Fitting a minibinder to a PknH-like domain

A binder at this site had to cover leucine, methionine and aromatic side chains while accommodating the polar groups among and around them. The target was a PknH-like extracellular domain-containing protein from Phenylobacterium sp., and the binder was 63 residues long.

Target sequence: MAISGLAAPTQAATLQDENLLLPIPPGFKVGSQGSQGPGTTIMEFVPASESVDAWSQMVTQQIFHGRKDDPPDGLPTLMSSNWKTACPGGAAQRLGAEVENGYPAVVWAFICPRNPQTGKPENMWIKVISGSDSLYSVQFAIRSEFTADAARSALAYLRRVTVCDTRRADRACPKGM

Starting binder: MEEITVEELLELLEELRRERERGEWGKRRRRRRKRRYRVKFGGIWFEFSSEQLEEFEERMYRN

Co-folded model of the target and the binder:
């Protein structure tokens, strides 16, 4: 079941202005949603049988409202500069950049063999999209070992994350969303 | 150590940039010395000193 990734009005099937669109991964549910301060919304998706307090996989979306045309590499570059301190033995790597539906986007991988807070692996792939109204961040994280299959799955998911704007034909939203 | 959100971290970097542009860099830098910040991104806690954030701002916004 695909739903809009924005904290939309009660008419969630009707898109307005700039929107972050992503599918809920199969077998996942919304584990939490809310604000991280006055200008940021956050939504976390976890497997249906799990919770935000005890998860094996998580998709996290964040919308930094009002950060217009913010370069998409800024946030992941900042985080990468301290990644090995945050996760000894870890690695961070920029995987690529594209312009998608008129929006600059980047994808990074952050590899952590052992998260100090949990004692478990925590590997994540992040897509950051530079919007006209907001900065958008979507992360796919797993608490298991890095494998080629996990990377392919995360990247396939992130490819389905997009931004659109109902006010602009050159950044058009899909119909029926 | 101060716990902040990603939004607050980004706002702090913006503040540092504005201070540099206004010529207030040295005064504010000395007052911020020895501050450390902790921020959660994904499932990982990151730690930044004020010096690291100032160095990052200089590299990112000079170009």

Every structure and effect described here came from computational prediction rather than measurement. Each candidate carried one binder mutation and was compared with its parent, the best design up to that point.

Candidate 1. Swapping in p.Glu7Thr left an equally good predicted binder. In helix 1, Glu7 had hydrogen-bonded to target Thr40 and the backbone of Gly39 and Thr40. Threonine kept a bond to Thr40 and found the Gln36 backbone, perhaps a fair exchange. The parent was retained.

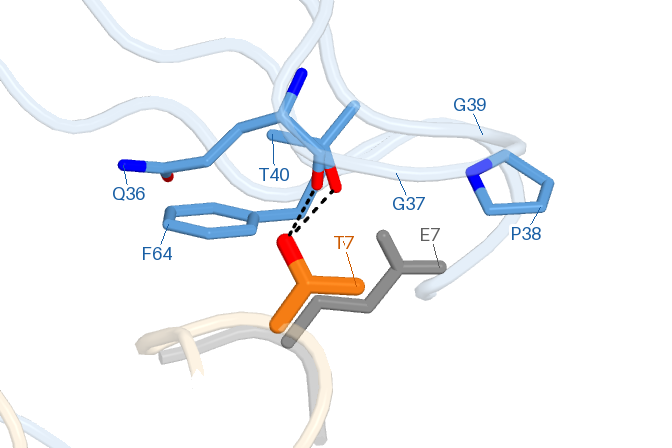
The p.Glu7Thr site, with the old side chain gray, the new one orange, and target residues including Gln36, Gly39 and Thr40 blue. Throughout, dashed lines are the polar contacts of just the one model drawn; some don't hold up in repeat predictions, and the text doesn't count them.

Candidate 2. Introducing p.Glu47Met gave no appreciable shift in predicted binding, and the parent stood. This strand 2 residue hydrogen-bonded to target Asn82 through its backbone, which methionine could supply just as glutamate had.

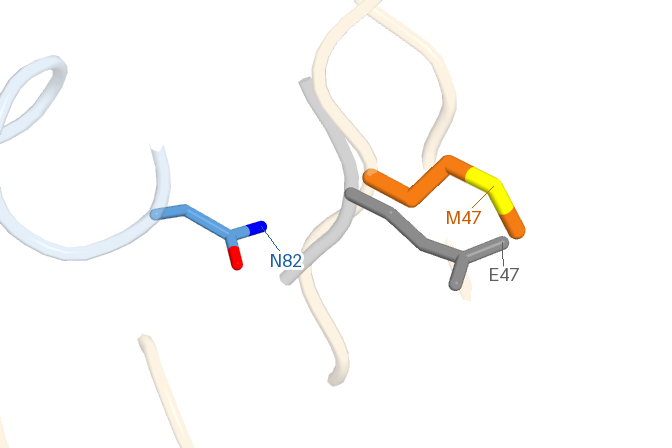
The p.Glu47Met site beside target Asn82.

Candidate 3. In this binder, p.Phe41Leu impaired predicted binding and was discarded. From strand 1, Phe41 had nestled among target Leu75, Met79, Met124, Ile126 and Gln139. Leucine probably filled this largely nonpolar pocket less well, although the mutant could not be placed reliably.

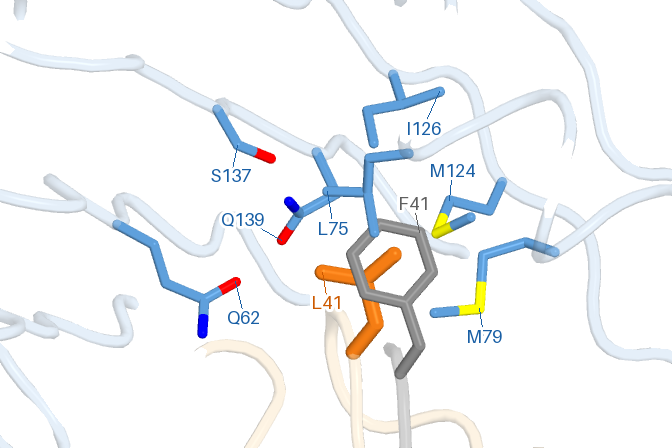
The p.Phe41Leu site among target Leu75, Met79, Met124 and Ile126.

Candidate 4. For p.Ile44Leu, the prediction was essentially unchanged affinity. Both isomers reached from strand 2 to target Trp83, Ala86, Cys112 and Asn115, suggesting that branching mattered little. A backbone hydrogen bond from binder Gly43 to target Glu122 disappeared without evident cost. Ile44 stayed.

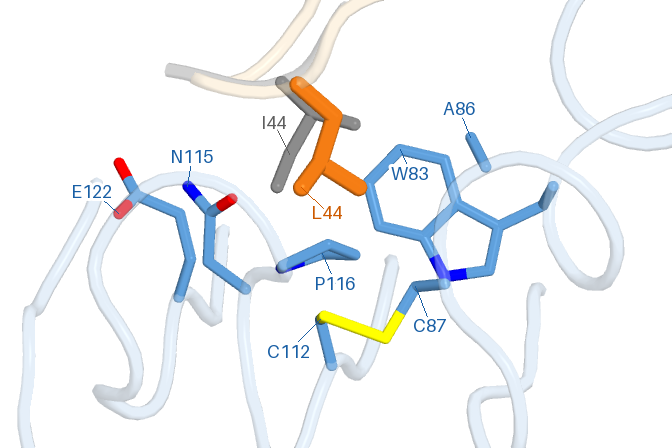
The p.Ile44Leu site with target Trp83, Ala86, Cys112 and Asn115.

Candidate 5. Introduced into the parent, p.Phe41Val produced a loss in modelled binding and was dropped. No dependable bound structure emerged. Like leucine, valine was nonpolar but smaller than the ring that had reached target Met124 and Ile126, so hydrophobicity alone seemed insufficient.

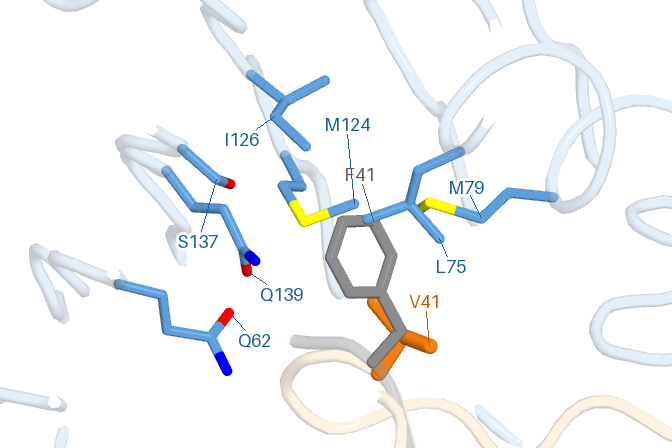
The p.Phe41Val site among target Leu75, Met79, Met124 and Ile126.

Candidate 6. Swapping in p.Thr5Asp left a weaker predicted binder, which was set aside. Thr5, in a binder loop, had only grazed target Gln36, and the mutant's placement was uncertain. The mutation added a negative charge, but the contacts did not explain the loss.

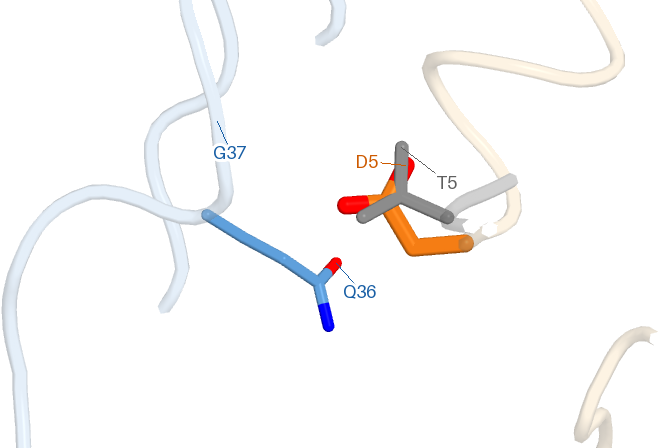
The p.Thr5Asp site beside target Gln36 and Gly37.

Candidate 7. Introducing p.Leu9His brought a steep decline in predicted binding. Leu9, in helix 1, had rested against target Leu78. A flat, polar imidazole plausibly made a poor partner for that aliphatic surface, though no trustworthy model showed where it went. Leu9 was kept.

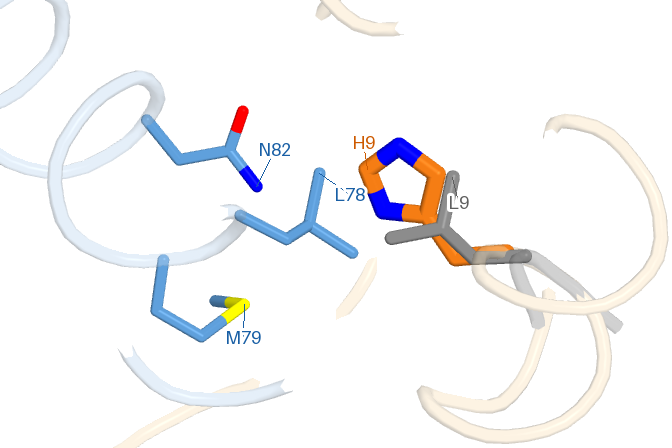
The p.Leu9His site with target Leu78, Met79 and Asn82.

Candidate 8. In this binder, p.Glu47Tyr had no clear effect on computed binding and was not adopted. The backbone bond to target Asn82 survived, while binder Gly43 again lost its bond to target Glu122. With acidic, aliphatic and aromatic residues performing alike, position 47 appeared to contribute mainly its backbone.

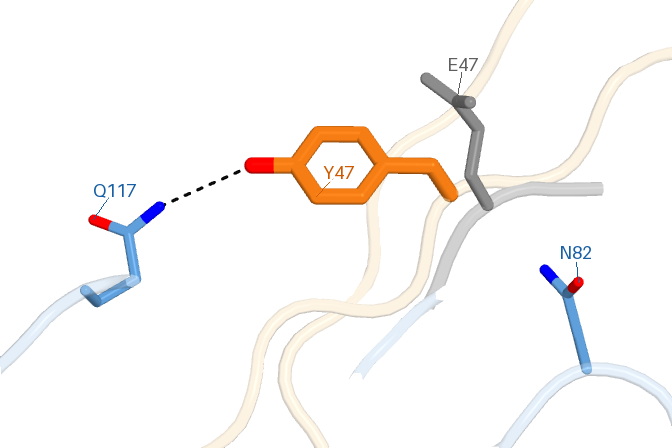
The p.Glu47Tyr site with target Asn82 and Gln117.

Candidate 9. For p.Ile44Asn, the predicted outcome was a loss of affinity, so the parent remained. The complex was too uncertain to interpret. Since leucine had been tolerated, the likely difficulty was offering a polar amide to target Trp83, Ala86 and Cys112 in place of hydrocarbon.

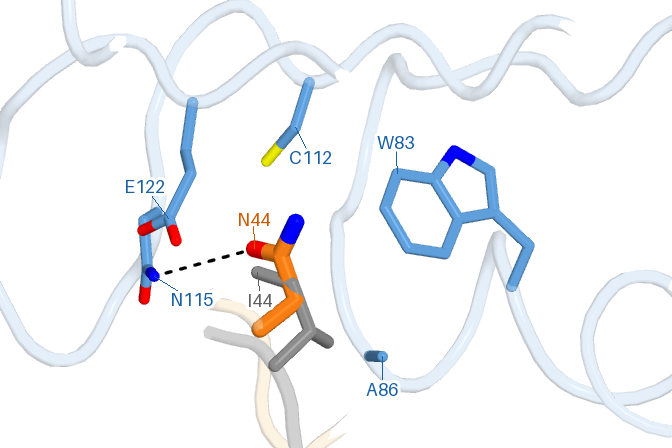
The p.Ile44Asn site with target Trp83, Ala86, Cys112 and Asn115.

Candidate 10. Introduced into the parent, p.Phe46Leu produced a large gain in predicted binding. In strand 2, Phe46 had touched target Met79, Asn82, Trp83 and Ala86, and leucine kept all but Ala86. Binder Val6, Leu9 and Val39 now reached target Met79, while binder Phe41 lost contact with Gln139 and Gly43 its bond to Glu122. The smaller side chain may have let the surrounding nonpolar residues close around the methionine. This candidate became the parent.

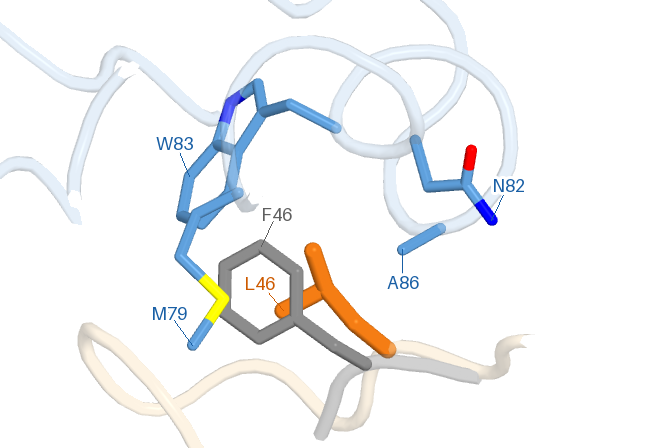
The p.Phe46Leu site with target Met79, Asn82, Trp83 and Ala86.

Candidate 11. Swapping p.Phe41Leu into the new parent left a far weaker predicted binder. Phe41 had contacted target Leu75, Met79, Trp83, Phe110, Met124 and Ile126, whereas leucine reached only Met79. Binder Val6 and Leu9 also lost that methionine, and the return of Gly43's bond to target Glu122 did not compensate. This supported the inference that the pocket needed the ring's bulk, and Phe41 stayed.

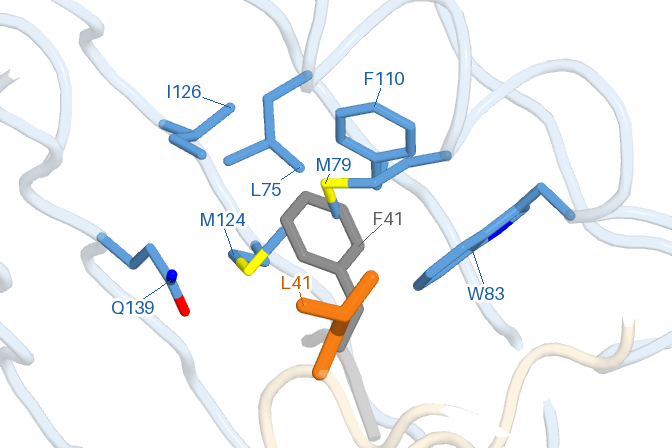
The p.Phe41Leu site among target Met79, Trp83, Phe110, Met124 and Ile126.

Candidate 12. Introducing p.Gln52Glu gave no real shift in expected binding. Both residues hydrogen-bonded from helix 3 to target Asn82, whose amide could donate to either a neutral or a charged oxygen. The parent was unchanged.

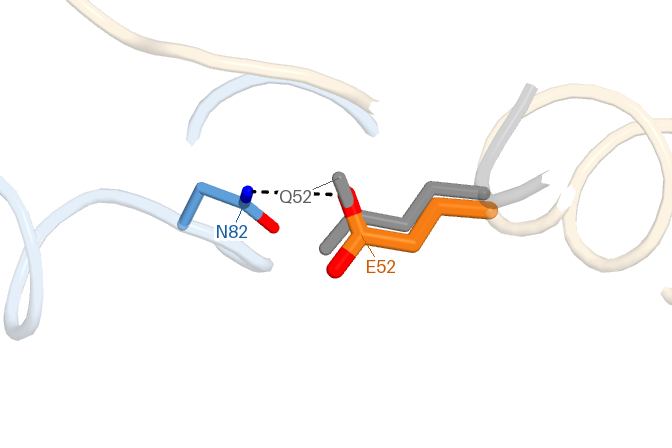
The p.Gln52Glu site beside target Asn82.

Candidate 13. In this binder, p.Glu11Phe had no discernible effect on predicted binding and was not kept. Either side chain, projecting from helix 1, merely brushed target Arg67, so the ring apparently found little to cover. Elsewhere, binder Leu53 and Phe56 gained contacts with target Leu78 and Gly74, respectively, while Val6 lost target Met79.

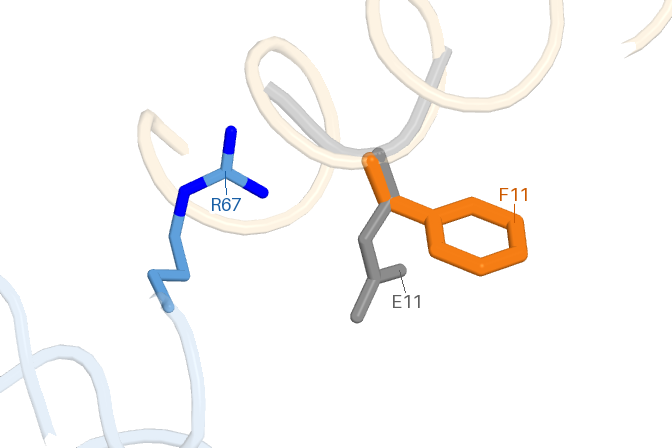
The p.Glu11Phe site beside target Arg67.

Candidate 14. For p.Glu7Asp, the prediction was about the same affinity. The shorter acid lost the bond to target Gly39's backbone but still hydrogen-bonded to Thr40 and lay against Phe64. Binder Leu10 gained a backbone bond to target Arg67, and Leu53 and Phe56 made the same additions as in candidate 13, without net benefit. Glu7 remained.

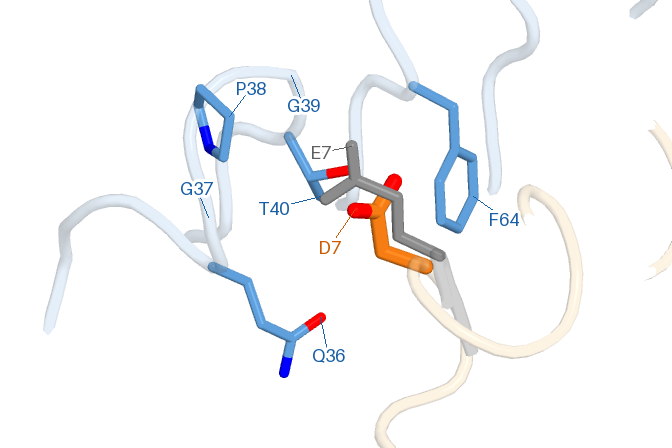
The p.Glu7Asp site with target Gly39, Thr40 and Phe64.

Candidate 15. Introduced into the parent, p.Met60Phe produced a gain in computed binding. Met60, in helix 3, had scarcely reached target Gly74, but the ring lay across Pro71, Asp73 and Gly74. Proline and the exposed backbone at glycine plausibly offered a good seat for an aromatic face. Binder Tyr61 also gained target Pro71 and Leu53 gained target Leu78, although Val6 lost target Met79. This candidate, carrying Leu46 and Phe60, became the parent.

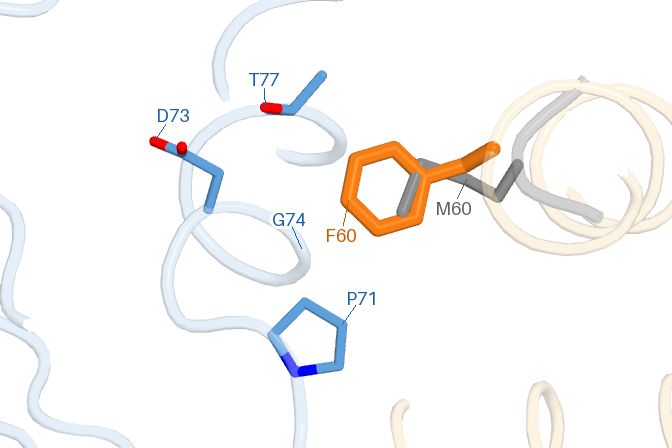
The p.Met60Phe site with target Pro71, Asp73, Gly74 and Thr77.

Candidate 16. Swapping in p.Leu9Phe left a much weaker predicted binder, which was rejected. The ring still touched target Leu78 and Met79, while binder Leu13 gained target Leu78 and Leu46 lost target Asn82. These modest changes did not explain so large a loss. Together with the histidine result, the outcome suggested that rigid rings fitted this position poorly.

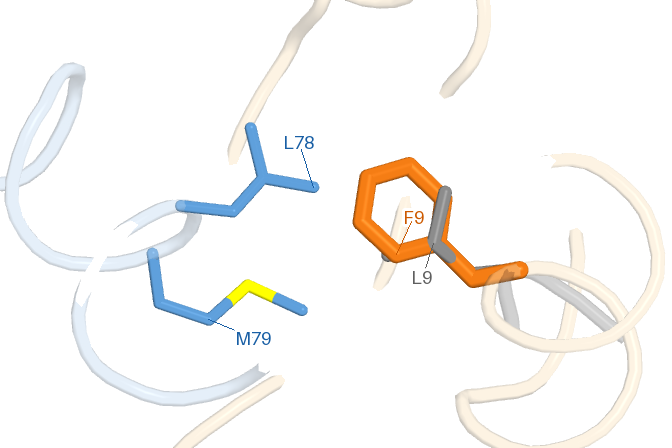
The p.Leu9Phe site against target Leu78 and Met79.

The best design was candidate 15, which combined p.Phe46Leu with p.Met60Phe. Its interface was modelled with confidence, and its predicted binding was far better than that of the starting binder.

Final binder: MEEITVEELLELLEELRRERERGEWGKRRRRRRKRRYRVKFGGIWLEFSSEQLEEFEERFYRN

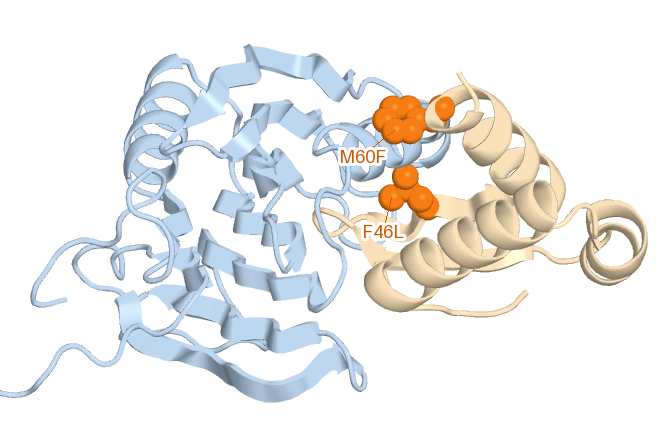
The final complex, with the target pale blue, the binder pale orange, and the side chains from p.Phe46Leu and p.Met60Phe as orange spheres.

Overall, the predictions favored nonpolar side chains sized to each part of the site. They preferred phenylalanine at binder position 41, in the pocket lined by target Met124 and Ile126, and at 60, over target Pro71 and Gly74. Leucine did much better than phenylalanine at 9 and 46, around target Met79, and either isoleucine or leucine served at 44, against target Trp83. Binder Val6, Leu10, Phe48 and Phe56 extended this nonpolar face but were never varied.

The polar contacts were more forgiving: position 7 accepted each tested side chain, all hydrogen-bonding to target Thr40, while target Asn82 was served by an amide or acid at 52 and by the backbone at 47. The predictions argued against shrinking Phe41, putting a ring at 9, placing a polar amide at 44, or replacing Thr5 with aspartate.